Biochemist: The target is a carbohydrate kinase family protein from Klebsiella pneumoniae: SKLAPSPLAAMDQGQSARLLQAAKARGVTTSFDLIAPNEETLELLRPLLPSVDYFMPSLEEAAFLSGETQPEAIGRFFLALGVGTCILKDGENGSWLIGRDGGPQHIAPWPVEAVDTTGCGDSYCGGFIAALARGLSVKAACDVASAVAALVATGMGSDAGVVDWEQTQAFMAAHRP

The starting design is a 77-residue minibinder: MKKPKHRVLELPNGPVEYYLEVLDDEDGDPPPTITSYLLNKNGKVGKITIFAPEIEDWDAVRELWDALVAEIEAAND

Predicted structure:
């Protein structure tokens, strides 16, 4: 249906799970970000998560859904539900990378004076994808994604929150400890 | 070519949006992505992104999307 306002017409009735499953069957990479989760969200996610390679919620959202408080425990909760890798975005505190074959890895934040964090989550995901496309490791891709989000937070991104690769690399080189 | 491209695909159970995101236009475009949303009665509750790092043009992304949509439509009969 094209009618978004009807609750039944707007509800996902398995289409997302089928989309993710079909993508996985074709060998393509899948990611999932949360939007405004509530008490019902976890049960909606359960059939989807086994087909999600990169689950990239905020730390706060993931803590809410899992009932866990520590990044490692939160990540392990979602890994047990089938995600390939859990990436927990924590704003000015950086991010956490939790995979199946190692302990949690903290991705240090890039020190900036934030002006507006609108779009930082989406920019993180875009930076992550761009870095993977360039052959970087998952950990290195998180580092780039973090830098992209930091640049967006300072207002240096485009109107759509897009930051070019050269600008990101220059920023990282100038601010690497 | 620096701006994201946004398209809406109409499916039997609602519209699906997808975006091409451009992070760097001086060394070439980042790979295109397909974006869809998990919906419940209260609206969007999650964002699905699908990509293959080796897909570098819009026609390839469209062919992939059309194939995925066809599989969904076949399964909903």
């Amino acid at each position: 249906s094209k009618l978004a306002p009807s609750p039944l017409a707007a509800m996902d009735q398995g289409q997302s799970a089928r989309l993710l499953q079909a993508a996985k069957a074709r060998g393509v990479t899948t990611s999932f970000d949360l939007i405004a989760p509530n008490e019902e969200t976890l049960e909606l996610l359960r059939p989807l998560l086994p087909s999600v390679d990169y689950f990239m919620p905020s730390l706060e959202e993931a803590a809410f859904l899992s009932g866990e408080t520590q990044p490692e425990a939160i990540g392990r909760f979602f890994l047990a539900l089938g995600v390939g890798t859990c990436i927990l975005k924590d704003g000015e505190n950086g991010s956490w990378l939790i995979g199946r074959d190692g302990g949690p890895q903290h991705i240090a934040p890039w020190p900036v004076e934030a002006v507006d964090t609108t779009g930082c989550g989406d920019s993180y995901c875009g930076g992550f994808i761009a870095a993977l496309a360039r052959g970087l490791s998952v950990k290195a891709a998180c580092d780039v994604a973090s830098a992209v989000a930091a640049l967006v937070a300072t207002g240096m991104g485009s109107d759509a929150g897009v930051v070019d690769w050269e600008q990101t690399q220059a920023f990282m080189a100038a601010h690497r400890p | 070519m620096k701006k994201p491209k946004h398209r809406v695909l109409e499916l039997p159970n609602g519209p699906v949006e997808y975006y091409l995101e451009v992070l760097d236009d001086e060394d070439g475009d980042p790979p295109p992505t397909i974006t869809s949303y998990l919906l419940n009665k209260n609206g969007k509750v999650g964002k699905i992104t699908i990509f293959a790092p080796e897909i570098e043009d819009w026609d390839a992304v469209r062919e992939l999307w059309d194939a995925l949509v066809a599989e969904i439509e076949a399964a909903n009969d």

How does it sit?

Structural biologist: All structures and effects here are computed predictions, with no binding measured. The binder's K47, T49 and F51 pair backbone to backbone with the target's strand at D33, S31 and T29. Between them, binder I48 and I50 rest against a target helix carrying L19, L20 and A23, which the binder's own helix also covers.

Biochemist: What do E21Q, A67S and A75L do?

Structural biologist: Predicted binding is about the same. Binder S67 gains a hydrogen bond to target R26, L75 meets target R18 as alanine does, and Q21 only grazes the surface. The starting design remains the current lead.

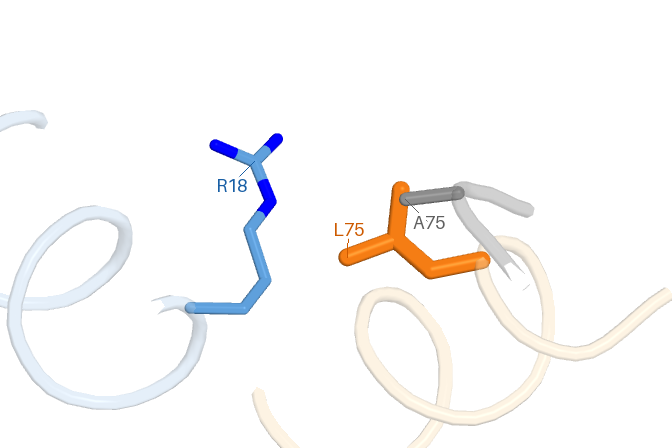
A75L beside target R18, with the old side chain gray, the new one orange and the target blue. The close-ups each come from a single predicted structure, whose polar contacts are dashed; the discussion ignores those that don't recur across predictions.

Biochemist: And L38P, A67E and E71R?

Structural biologist: This mutant is predicted to bind more tightly and becomes the current lead. Binder E67 takes over the salt bridge to target R26 from position 71, where arginine now lies against target A22, A25 and R26. Proline at loop position 38 trades leucine's contacts with target D12, F32 and L48 for S16. A stiffer loop or a better placed charge pair could help, but the replacements come together.

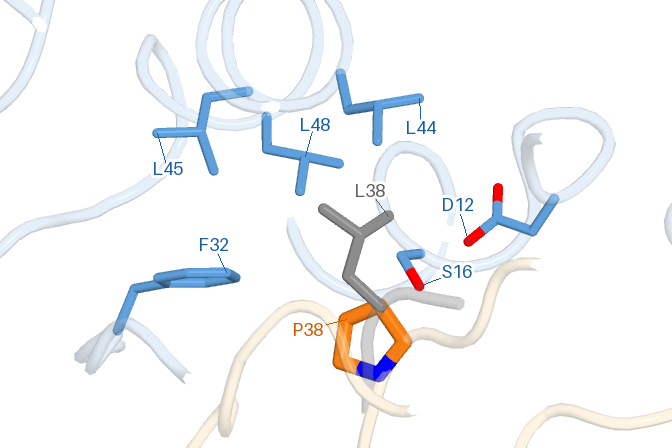
L38P with target D12, S16, F32 and L48.

Biochemist: What about D29E, P38F and V45F?

Structural biologist: They are predicted to impair binding severely. In the current lead, binder D29 forms a salt bridge with target R134, P38 touches target S16, and V45 bonds to the backbone of target I35. Two aromatic rings may crowd the interface, but the mutant has no reliable placement to inspect.

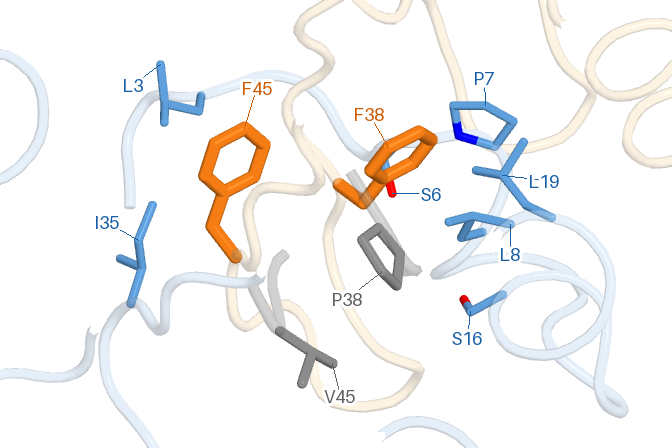
P38F and V45F with target L8, S16, L19 and I35.

Biochemist: How does P38A fare alone?

Structural biologist: It is predicted to bind more weakly. Alanine touches target F32 instead of S16, and the binder's D29 loses its salt bridge. Proline restricts the backbone, so I infer that it helps shape this loop.

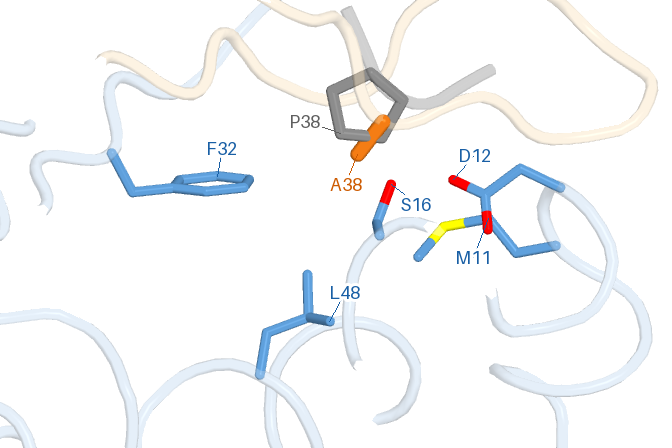
P38A with target M11, D12, S16 and F32.

Biochemist: What happens with N13P, G46T and F51N?

Structural biologist: The mutant is predicted to bind far more weakly, with no dependable arrangement. Binder F51 normally nestles against target T29, I129 and L132, a largely nonpolar patch ill suited to asparagine. Threonine also adds bulk beside the paired strands, and proline constrains a loop, so the blame cannot be assigned.

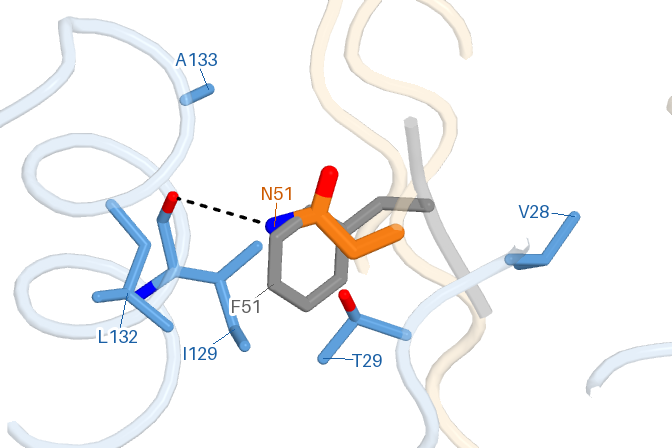
F51N with target T29, I129 and L132.

Biochemist: And P12W, P38K and P53E?

Structural biologist: These are predicted to impair binding greatly. Three binder prolines go, including those touching target S16 and A133. The loops may loosen, but the modelled complex is too uncertain to show a cause.

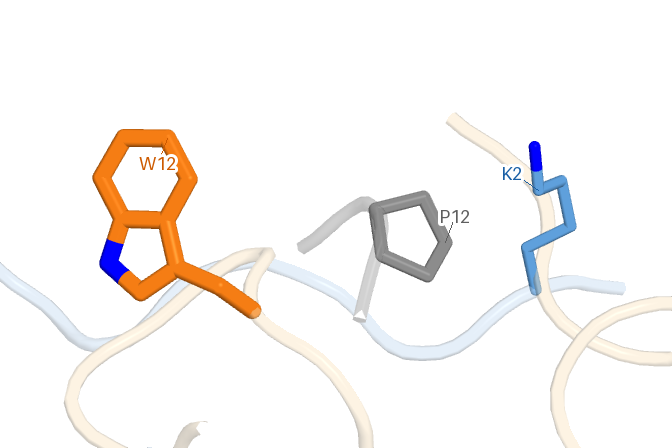
P12W near target K2, with the mutant laid onto the earlier design's pose.

Biochemist: What does P53D do by itself?

Structural biologist: It is predicted to improve binding and joins the current lead. Binder position 53 moves from target A133 to L132 as the whole binder shifts. Its P38 and V45 now reach target M11 and its L9 reaches target Q15, while contacts with target V28, A130 and R134 are lost. Aspartate makes no salt bridge, so the benefit may come from this reseating.

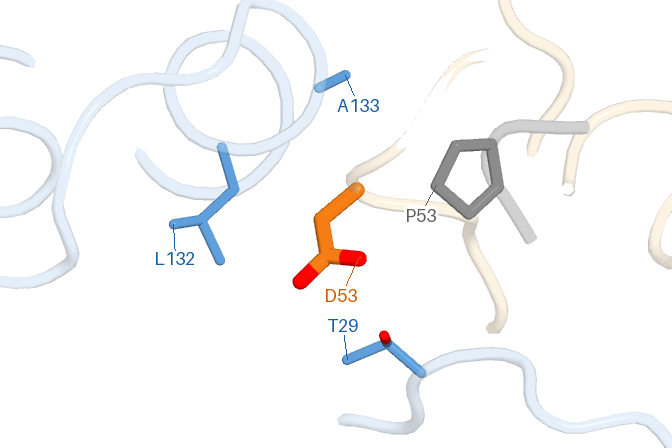
P53D with target T29, L132 and A133, the old binder laid onto the new pose.

Biochemist: How about V45L?

Structural biologist: Predicted binding hardly changes, so it is not kept. Leucine preserves the contact with target M11 and the backbone bond to I35, and extends to target F32, T41 and L44. Binder Y37, P38 and N40 each lose a contact, perhaps offsetting that gain.

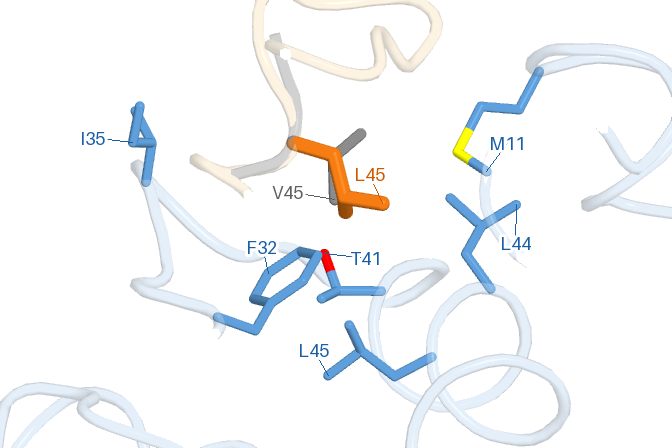
V45L with target M11, F32, I35, T41 and L44.

Biochemist: What of D53Y, A60G and R71Y?

Structural biologist: That mutant is predicted to bind more weakly. The binder shifts, with Y53 meeting target I129 and A133 instead of L132. Its Y71 touches target A22, giving up arginine's hydrogen bond to target Q15 and contact with R18. Glycine may also destabilize the binder's helix, though no replacement is isolated.

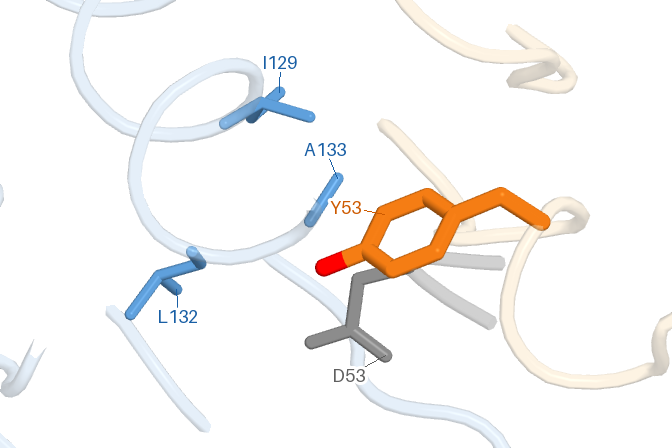
D53Y with target I129, L132 and A133, the old binder laid onto the new pose.

Biochemist: And I50V, D53R and L64I?

Structural biologist: They leave predicted binding much as it is, and the current lead stays. Binder V50 keeps target L19, A23 and V28 but loses T30, while I64 stays on the target helix. Binder R53 still touches target L132 and adds a hydrogen bond to Y54. Tolerating this reversal suggests that negative charge at 53 is not essential.

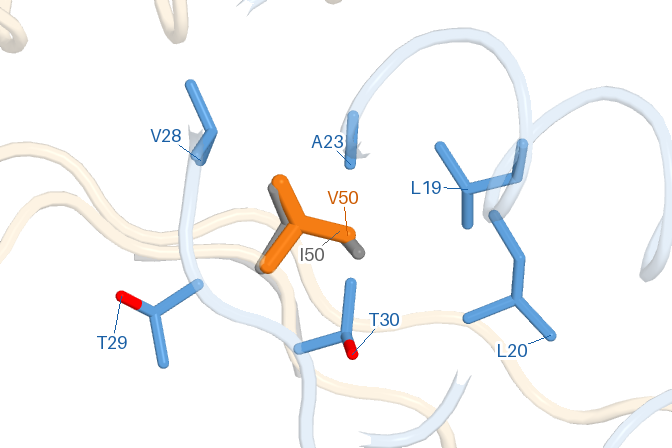
I50V with target L19, A23, V28 and T30.

Biochemist: What does R71E do?

Structural biologist: It is predicted to bind about equally well, so arginine stays. Glutamate loses the hydrogen bond to target Q15 and finds no lasting partner, but it removes a positive charge from beside target R18. Those effects may cancel.

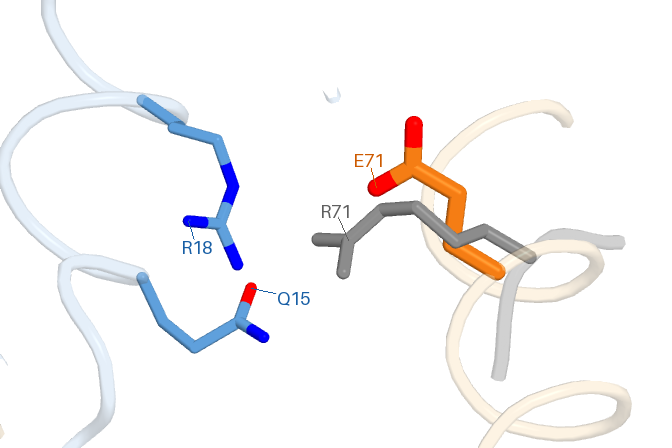
R71E with target Q15 and R18.

Biochemist: What about L11K, D24W and Y37P?

Structural biologist: Much weaker binding is predicted, and the binder cannot be placed with confidence. In the current lead, its L11 touches target D12, Y37 rests on target I35, and D24 only brushes target R134. Lost packing or a distorted loop is plausible, but unproven.

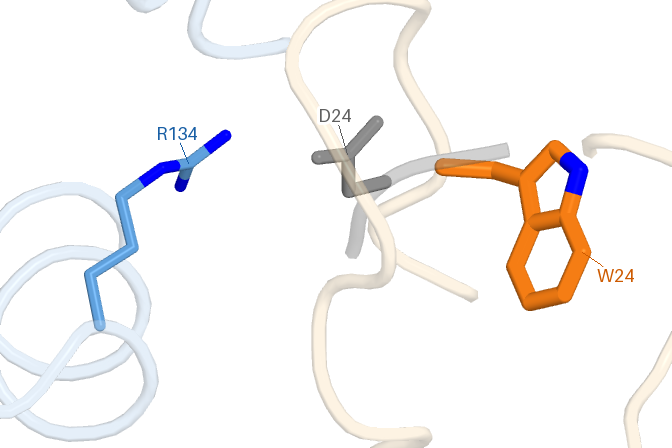
D24W near target R134.

Biochemist: And E26K?

Structural biologist: The prediction is essentially unchanged, and the replacement is dropped. Neither side chain holds a contact with the target, which probably explains why the charge matters little.

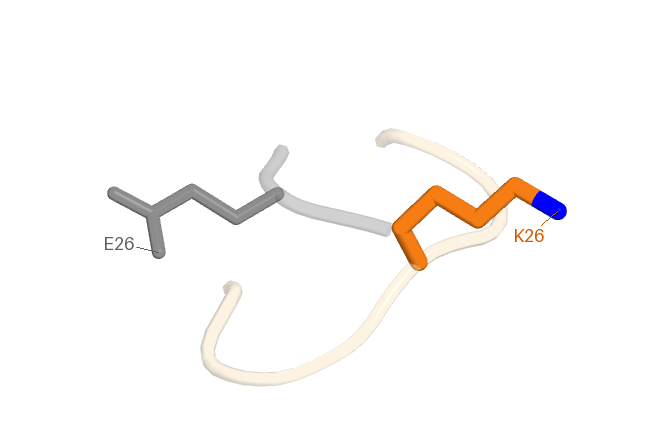
E26K, with the old binder laid onto the new pose and no target residue close enough to draw.

Biochemist: How do L39K, V45L and D77N fare?

Structural biologist: Together they are predicted to improve binding, and this mutant becomes the current lead. Locally, little explains it: binder K39 skims target D12, L45 keeps valine's partners, and N77 stays free. Elsewhere, binder L11 gains target Q13 and Q15, and binder N13 makes a backbone hydrogen bond to target Q13, while contacts with target E40 and L44 disappear. That loop's new contacts may help. V45L alone is neutral, so it cannot take sole credit.

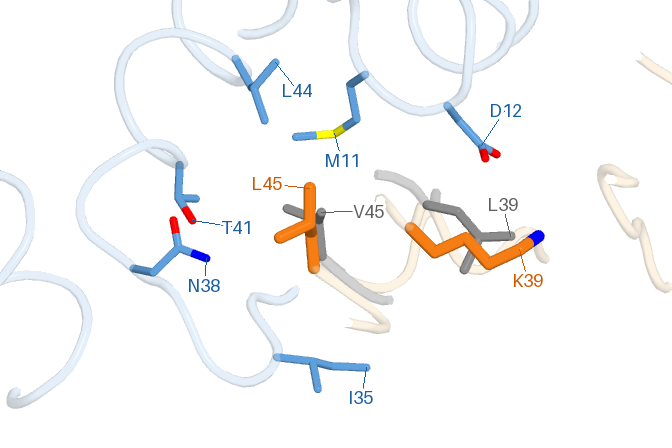
V45L and L39K with target M11, D12, I35 and L44.

Biochemist: What happens with V16Q, K39Y and R71Q?

Structural biologist: They are predicted to impair binding. Binder Q16 gains hydrogen bonds to target D12 and S16, but Y39 makes only glancing contact and Q71 lets go of target Q15 and R18. Binder L9, L11 and N13 also lose contacts with target Q15 or Q13, which may outweigh the new bonds.

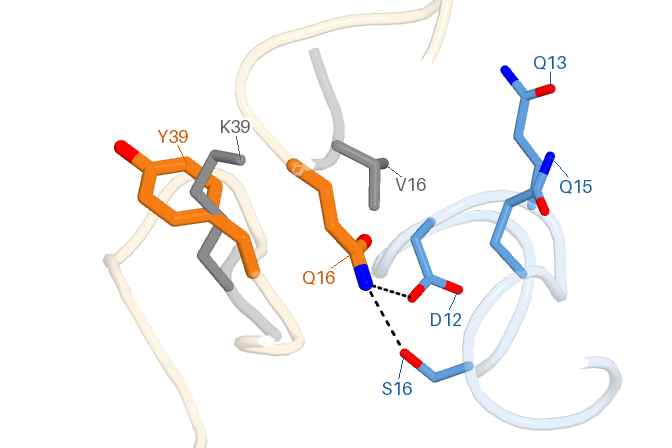
V16Q and K39Y with target D12, Q13, Q15 and S16.

Biochemist: And L11W, Y18N and K44R?

Structural biologist: This mutant is predicted to bind more weakly. Binder W11 keeps target Q15 but loses Q13, N18 lacks tyrosine's packing against target L19, and R44 loosens its contact with target I35. Binder N13 and G14 also lose contacts with target Q13, so the damage may be shared.

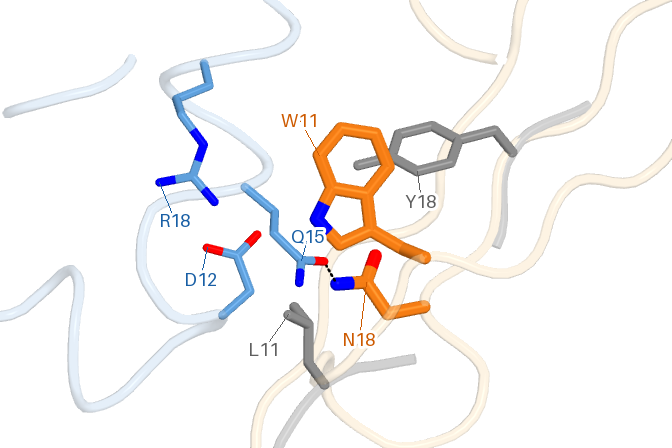
L11W and Y18N with target D12, Q15 and R18, the old binder laid onto the new pose.

Biochemist: Which design comes out best?

Structural biologist: The one carrying L38P, L39K, V45L, P53D, A67E, E71R and D77N. Its modelled interface is confident, and it is predicted to bind far more tightly than the start: MKKPKHRVLELPNGPVEYYLEVLDDEDGDPPPTITSYPKNKNGKLGKITIFADEIEDWDAVRELWDELVARIEAANN

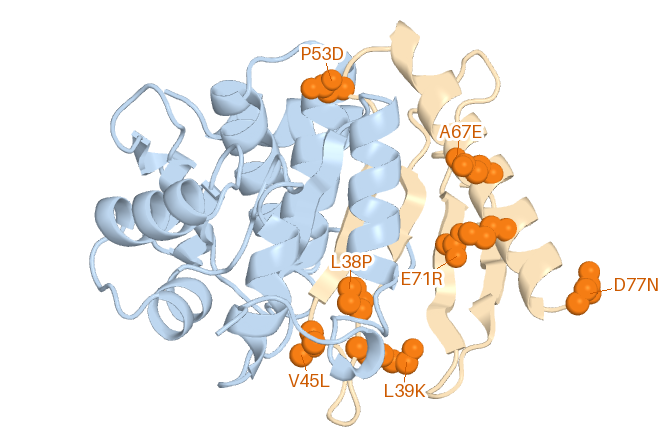
The final complex, with the target pale blue, the binder pale orange and side chains differing from the start as orange spheres.

Biochemist: So what does this target want from a binder?

Structural biologist: The predictions favor a strand paired with the target's T29 to D33. On it, nonpolar side chains at binder 48 and 50 face the target helix, F51 covers target I129 and L132, and K47 pairs with target D122. These persist in every lead, though none is tested alone.

Around that core, they favor proline at binder 38, an aliphatic residue at 45, aspartate over proline at 53, and acidic residues at 63 and 67 facing target R26. Binder positions 9 to 18 do best lying along target D12, Q13, Q15 and L19, while binder 26 and 71 accept either charge. They disfavor alanine at 38, and combinations that make 51 polar, put aromatic rings at 38 and 45, or pull the binder's loop away from target Q13.